Client: The target is a DUF4219 domain-containing protein from Araneus ventricosus: MNMPAESSPFAFPKLDGSNYTSWKEDMKIVLMARGCWSFIIGEDKPYPEQATEKEKIEYDWRKQRCYTTIYQGIERKFLPLIRHTTDGKEAWNILKSNFGPTSKDRLAVLSD

The starting nanobody is: DVQLVESGGGLVQPGGSLRLSCAASGFTSSLDDMGWFRQAPGKEREFIGSIDLSYGVKFYAVSEKGRFTISRDNSKNTLYLQMNSLRPEDTAVYYCAAIRPGPDEFLLYWGQGTLVTVSS

Folding the sequences together gives this model.
């Protein structure tokens, strides 16, 4: 019983406004494993010049998947924050601005 | 459900090679992605590389610089990590991971880990 818990699935909580730090790290793992993290960090090579039709479809699918992965990972009440875009990097930066250490955590740190 | 079991870890000399296996069992047809991570003592878990199970596209962490290669068998039930030119700093517990998508959640499956020790 206890040993299977280490191989049990882990469903990480959606972003709920109070869990950004842990959510960010869990979502980064998912984006990495899906090959999507490069879109977040701004690597600029969308297609090779000689890309086949299959390669273009795979790239476009992965780019869209970056956004949809983030979309699926936040609570519905926050979807209006990112619903206007379909770009995963833009969505990530919007969430960072609203929930990250920019306003609340940075003020707490700076008030030392 | 889905179970991941890593194997192939052990003690190896610096400069040596090792091949890790991750056997997936259960309802594996629903998995989208599989990959390898590692965690050295006192360090955070580190991404090594992954494969998309639909298209077979591989992605590696920049730090690996071609020393590690991911592959899978034709049944897609076993993921491999070939590690070459091993160094003492590669000592870690190596974990296999898999992702199952859902409409409202992600399920991350982790194996139990296999220890790799690189030491003379």
């Amino acid at each position: 019983m206890n040993m299977p818990a280490e191989s049990s699935p882990f469903a990480f909580p959606k972003l709920d406004g109070s869990n950004y730090t842990s959510w960010k790290e869990d979502m980064k793992i998912v984006l990495m494993a899906r090959g999507c993290w490069s879109f977040i960090i701004g690597e600029d090579k969308p297609y090779p010049e000689q890309a086949t039709e299959k390669e273009k479809i795979e790239y476009d699918w992965r780019k869209q998947r970056c956004y949809t992965t983030i979309y699926q990972g936040i609570e519905r009440k926050f979807l209006p924050l990112i619903r206007h875009t379909t770009d995963g990097k833009e969505a990530w930066n919007i969430l960072k601005s609203n929930f990250g250490p920019t306003s609340k955590d940075r003020l707490a740190v700076l008030s030392d | 459900d889905v179970q991941l079991v890593e194997s192939g870890g052990g003690l190896v000399q610096p400069g040596g090679s090792l091949r890790l296996s991750c056997a997936a069992s259960g309802f594996t047809s629903s998995l989208d992605d599989m990959g390898w991570f590692r965690q050295a003592p006192g360090k955070e878990r580190e991404f090594i590389g992954s494969i998309d199970l639909s298209y077979g596209v591989k992605f590696y962490a920049v730090s690996e610089k071609g020393r590690f290669t991911i592959s899978r068998d034709n049944s897609k039930n076993t993921l491999y990590l070939q590690m070459n030119s091993l160094r003492p700093e590669d000592t870690a517990v190596y974990y296999c991971a898999a992702i199952r998508p859902g409409p409202d959640e992600f399920l991350l499956y982790w194996g139990q880990g296999t220890l790799v020790t690189v030491s003379s």

Where does it sit?

Consultant: Against target helices bearing Ile29, Val30, Ala33, Arg34, Trp61 and Arg65, and a strand from Phe10 to Phe12. Numbering is sequential along each chain, not an antibody scheme. All structures and outcomes here are computed, not measured.

Client: Binder Asp32 forms salt bridges with target Arg34 and Arg65, Ser50 hydrogen-bonds to target Ala33, Phe106 contacts target Phe12 and Val30, and Tyr109 meets target Pro9. Is D32E, S50E, F106G plus Y109W predicted to strengthen or weaken binding?

Consultant: Predicted to weaken it greatly, leaving no reliable pose. Losing the ring at 106 or crowding position 50 could be responsible.

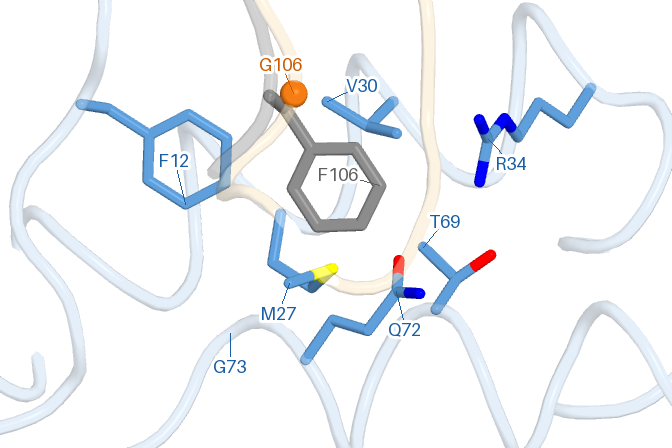
F106G overlaid on the earlier pose, old side chain gray and new residue orange, with target residues including Phe12 and Val30 in blue. Each close-up shows one of several predicted models, with close polar atoms joined by dashes; the text counts only contacts that most of the models share.

Client: Pro101 in CDR3 grazes target Arg34. Is binding worse or better with P101I?

Consultant: Far better, as modelled, and this becomes the template for further changes. Ile101 rests against Arg34, probably covering its hydrocarbon stem, although binder Asp32 loses its salt bridge there.

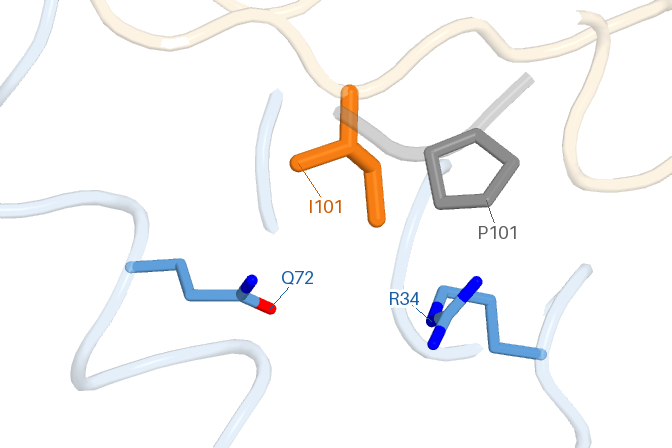
P101I beside target Arg34 and Gln72.

Client: Is the binder improved by I101D, replacing that isoleucine against target Arg34?

Consultant: It appears not; predicted binding worsens. Asp101 forms a salt bridge with Arg34, which apparently counts for less than nonpolar contact here.

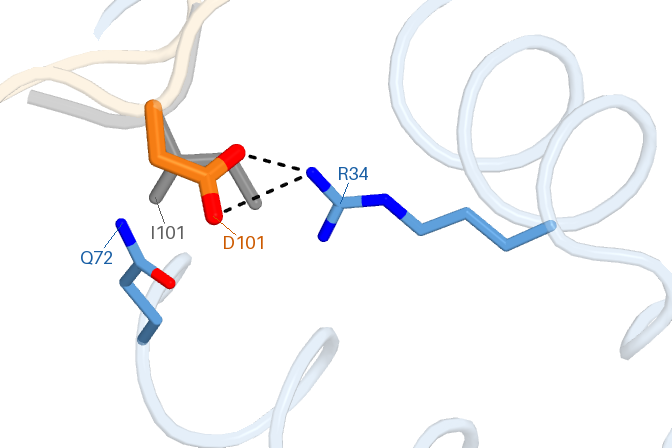
I101D beside target Arg34 and Gln72.

Client: Tyr55 touches target Trp61, Ile101 target Arg34, Pro103 target Lys14, and Leu108 target Phe10 and Ile29. Does Y55T, I101P, P103R plus L108I strengthen or weaken binding?

Consultant: It is predicted to weaken it sharply. Ile108 adds target Phe12 and Val30, but the other new residues make no lasting contact, which probably outweighs that gain.

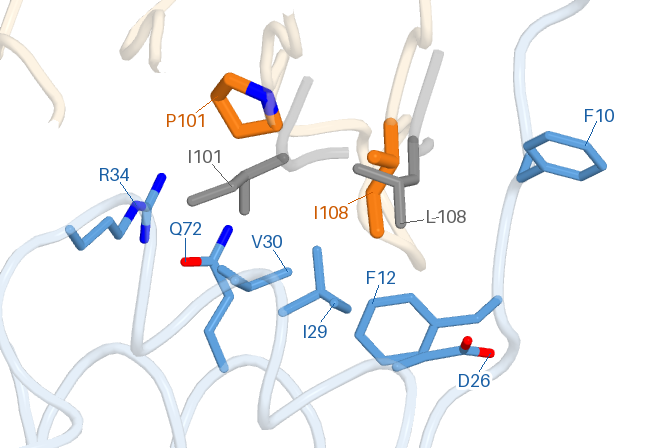
L108I and I101P with target Phe12, Ile29 and Arg34.

Client: Asp52 pairs with target Arg65, Asp104 brushes target Lys14, and Leu107 and Tyr109 lie against target Pro9. Is binding worse or better with D52Q, D104Y, L107Y and Y109M?

Consultant: Worse, by prediction. Tyr107 loses Pro9 while Met109 keeps it. Neutral Gln52 still touches Arg65 but gives up the salt bridge, one plausible cost.

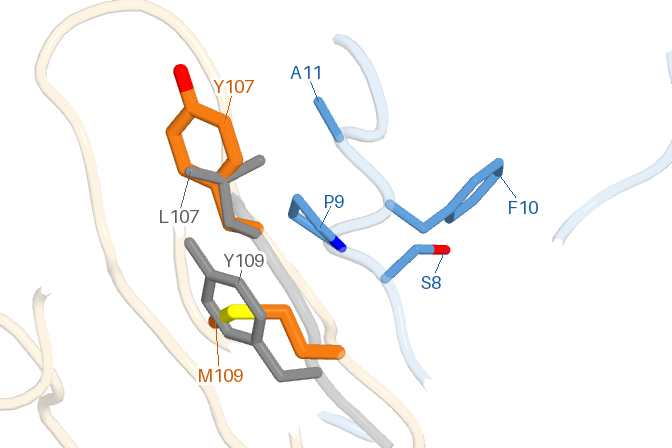
L107Y and Y109M near target Pro9 and Ala11.

Client: Tyr55 in CDR2 leans on target Trp61. Does Y55F improve the binder?

Consultant: It appears not; predicted binding stays about the same, and the template keeps tyrosine. Phe55 also meets Trp61, suggesting the hydroxyl matters little.

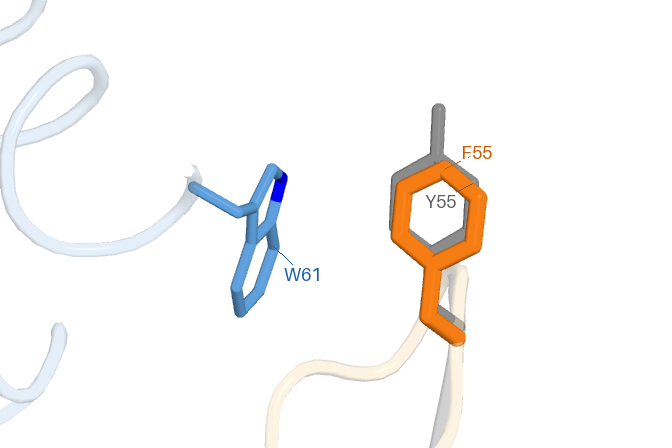
Y55F beside target Trp61.

Client: Phe59 contacts target Arg34, Gly35, Trp61 and Arg62, while Phe106 sits among target Phe12, Met27, Val30, Thr69, Gln72 and Gly73. Does F59T with F106S strengthen or weaken binding?

Consultant: The prediction is much weaker binding. Thr59 keeps only Gly35 and Ser106 only Phe12. Small polar side chains probably leave both spaces underfilled.

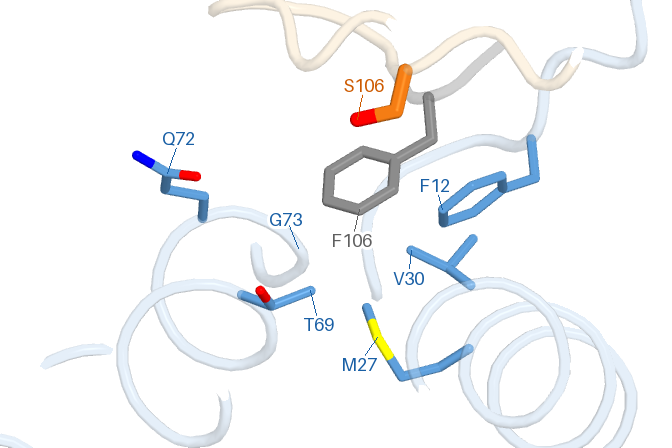
F106S with target Phe12, Met27 and Val30.

Client: Ser50 hydrogen-bonds to target Ala33's backbone, and Leu108 lies against target Ile29. Is binding worse or better with S50V and L108K?

Consultant: Far worse in the prediction, with no dependable pose. Valine lacks the hydroxyl and lysine brings charge to a nonpolar patch, so either could contribute.

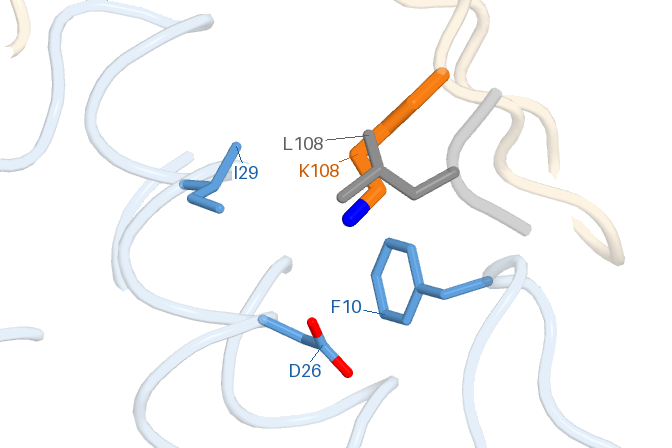
L108K near target Phe10, Asp26 and Ile29.

Client: Phe106 fills the pocket by target Phe12, and Leu107 covers target Pro9 and Ala11. Is the binder improved by F106L with L107S?

Consultant: It appears so, and this variant becomes the template. Leu106 keeps target Val30 and a backbone hydrogen bond with Phe12, while Ser107 only skims the strand. The contacts shrink, so they don't explain the predicted gain.

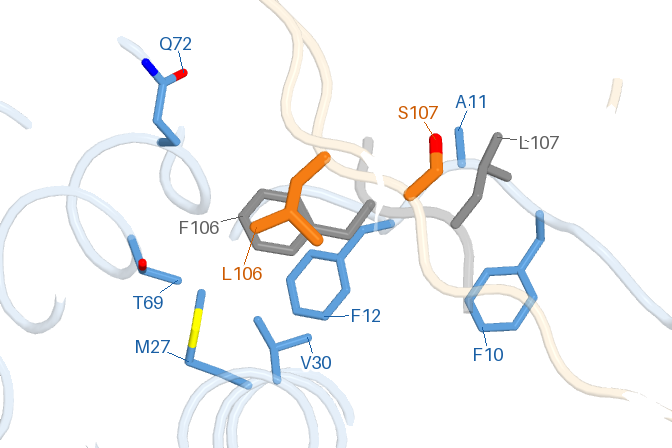
F106L and L107S with target Ala11, Phe12 and Val30.

Client: Ser50 bonds to target Ala33 and Leu106 to target Phe12; Glu105 and Tyr109 graze target Ala11 and Pro9, respectively. Does S50R, E105A, L106I plus Y109R strengthen or weaken binding?

Consultant: It is predicted to weaken it severely. No trustworthy pose emerges, though arginine may be too large for serine's place.

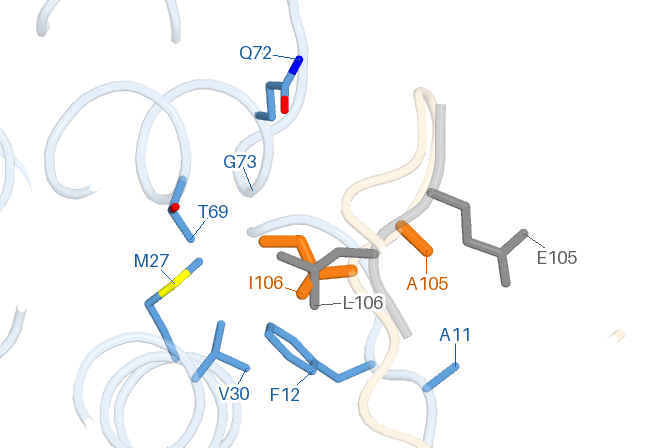
L106I and E105A near target Ala11 and Phe12.

Client: Leu106 touches target Phe12 and Val30, and Ser107 skims the target strand. Is binding worse or better with L106M and S107I?

Consultant: Worse, as computed. Met106 reaches target Met27, Thr69 and Gln72 but loses Val30, and Ile107 meets target Ala11. Either that loss or the bulk at 107 may hurt.

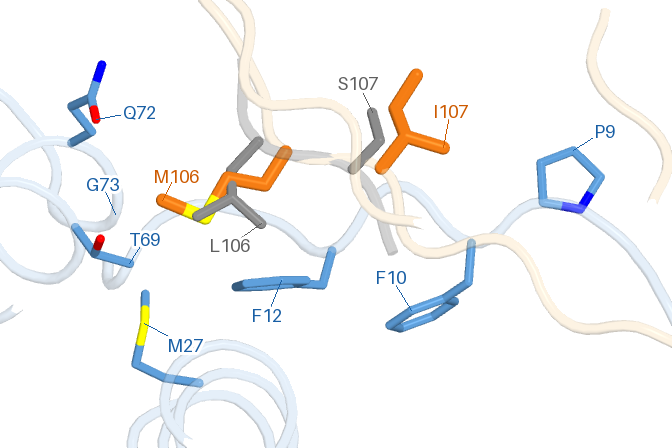
L106M and S107I with target Phe10, Phe12 and Met27.

Client: Phe59 spans target Arg34, Gly35, Trp61 and Arg62, and Ile101 also covers Arg34. Is the binder improved by F59W with I101E?

Consultant: It appears not; predicted binding worsens greatly. Trp59 loses Trp61, and Glu101 forms a salt bridge with Arg34. That echoes the aspartate variant, though either change could be responsible.

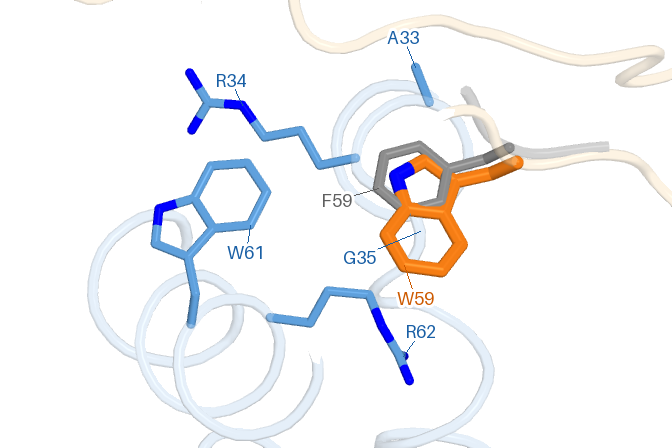
F59W among target Arg34, Gly35, Trp61 and Arg62.

Client: Leu106 contacts target Phe12 and Val30, and Leu108 target Ile29. Does L106F with L108I strengthen or weaken binding?

Consultant: Neither; predicted binding stays about level, so the template stands. Phe106 refills its pocket, and Ile108 adds target Phe12, Asp26, Val30 and a backbone bond to Phe10. Binder Asp33 stops resting against target Arg34, possibly offsetting this.

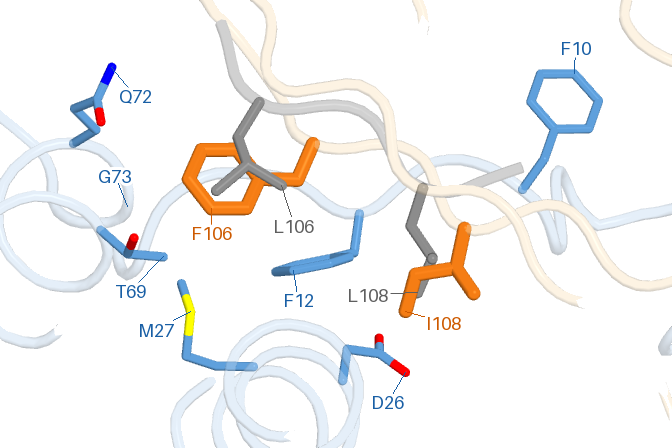
L106F and L108I with target Phe10, Phe12 and Asp26.

Client: Asp33 in CDR1 forms salt bridges with target Arg34 and Arg65, and Glu105 grazes target Ala11. Is binding worse or better when D33N and E105Q accompany that same L106F and L108I?

Consultant: Better, by prediction, making this the template. Asn33 hydrogen-bonds to target Arg34 and the backbone of target Ala33, and Gln105 settles against Ala11. Since the other pair alone makes little difference, the gain probably involves one or both amides.

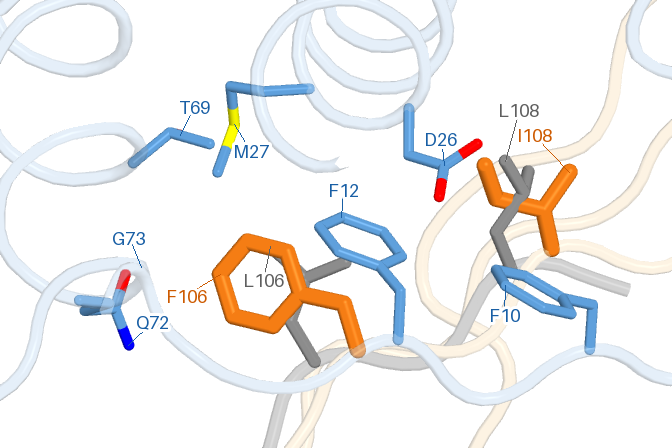
L106F and L108I in this variant, with target Phe10, Phe12 and Met27.

Client: Ser50 bonds to target Ala33, Ile101 covers target Arg34, Phe106 fills its pocket, and Tyr109 has no stable contact. Is the binder improved by S50D, I101L, F106L and Y109F?

Consultant: It appears not; modelled binding is far worse. Asp50 trades the Ala33 bond for a salt bridge with target Arg65, and Leu101 leaves Arg34 for target Gln72. Both are plausible costs, but neither is isolated.

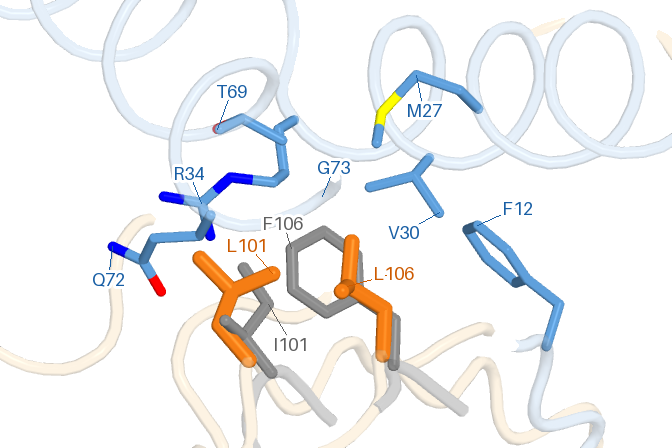
F106L and I101L with target Phe12, Arg34 and Gln72.

Client: Asn33 bonds to target Ala33 and Arg34, Ile101 covers Arg34, and Gln105 and, faintly, Ser107 touch target Ala11. Does N33D, I101P, Q105W plus S107L strengthen or weaken binding?

Consultant: It is predicted to weaken it greatly. Trp105 and Leu107 meet Ala11, and Asp33 regains its salt bridges, but Pro101 hardly reaches Arg34. Losing isoleucine probably matters, given its earlier effect alone.

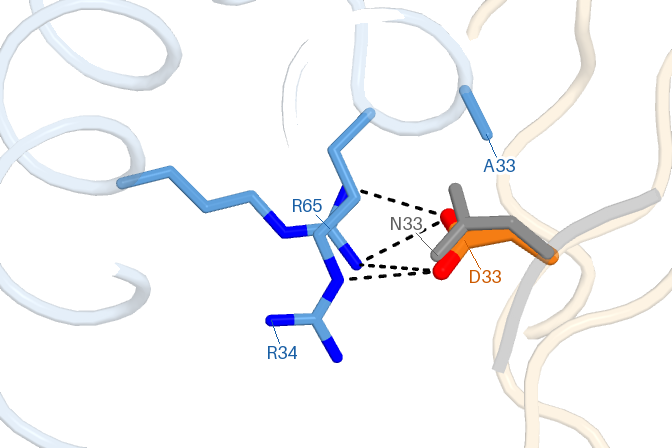
N33D beside target Ala33, Arg34 and Arg65.

Client: Phe106 reaches target Met27 and Gly73 in its pocket, and Ser107 brushes target Phe10 and Ala11. Is binding worse or better with F106W and S107W?

Consultant: Far worse, as modelled. Trp106 loses Met27 and Gly73, and Trp107 lies against Ala11. The adjacent large rings may keep the loop from seating well.

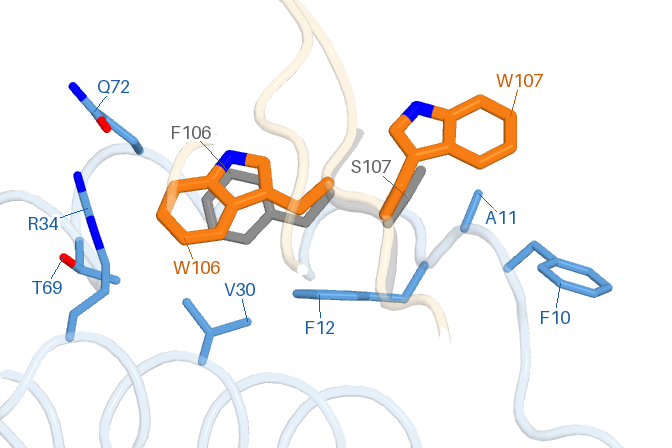
F106W and S107W with target Ala11, Phe12 and Val30.

Client: Which variant ranks highest overall?

Consultant: The one differing from the start by D33N, P101I, E105Q, L107S and L108I. It has a confidently modelled interface and is predicted to bind far better than the start: DVQLVESGGGLVQPGGSLRLSCAASGFTSSLDNMGWFRQAPGKEREFIGSIDLSYGVKFYAVSEKGRFTISRDNSKNTLYLQMNSLRPEDTAVYYCAAIRIGPDQFSIYWGQGTLVTVSS

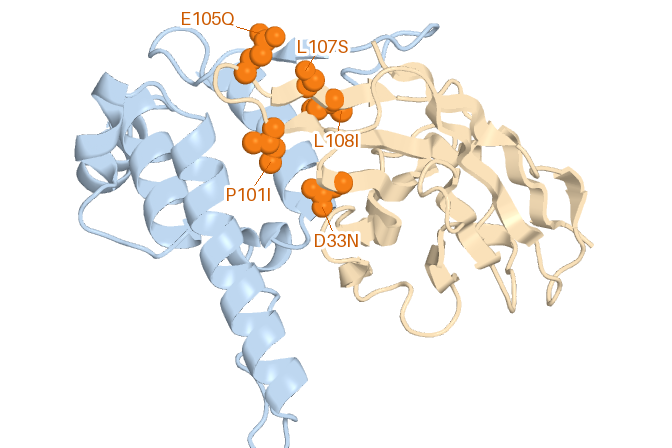
The final complex, target pale blue and binder pale orange, with side chains that differ from the start as orange spheres.

Client: What does this target want from a binder?

Consultant: The predictions favor a CDR3 with well-fitted nonpolar side chains: most clearly Ile101 against target Arg34, then phenylalanine or leucine at 106 by target Phe12, and isoleucine or leucine at 108 by target Ile29, with backbone bonds along the target strand. In CDR2 they favor small Ser50 bonding to target Ala33, Asp52 paired with target Arg65, and aromatic rings at 55 and 59 against target Trp61. Binder Asn33, Gln105 and Ser107 also appear to suit the site, though most of these preferences rest on combined changes.

They disfavor proline or acids at 101 and, in the combinations tried, larger or charged residues at 50, tiny residues or tryptophan at 106, bulk at 107 and lysine at 108. Despite the site's arginines, an added salt bridge does not reliably improve predicted binding.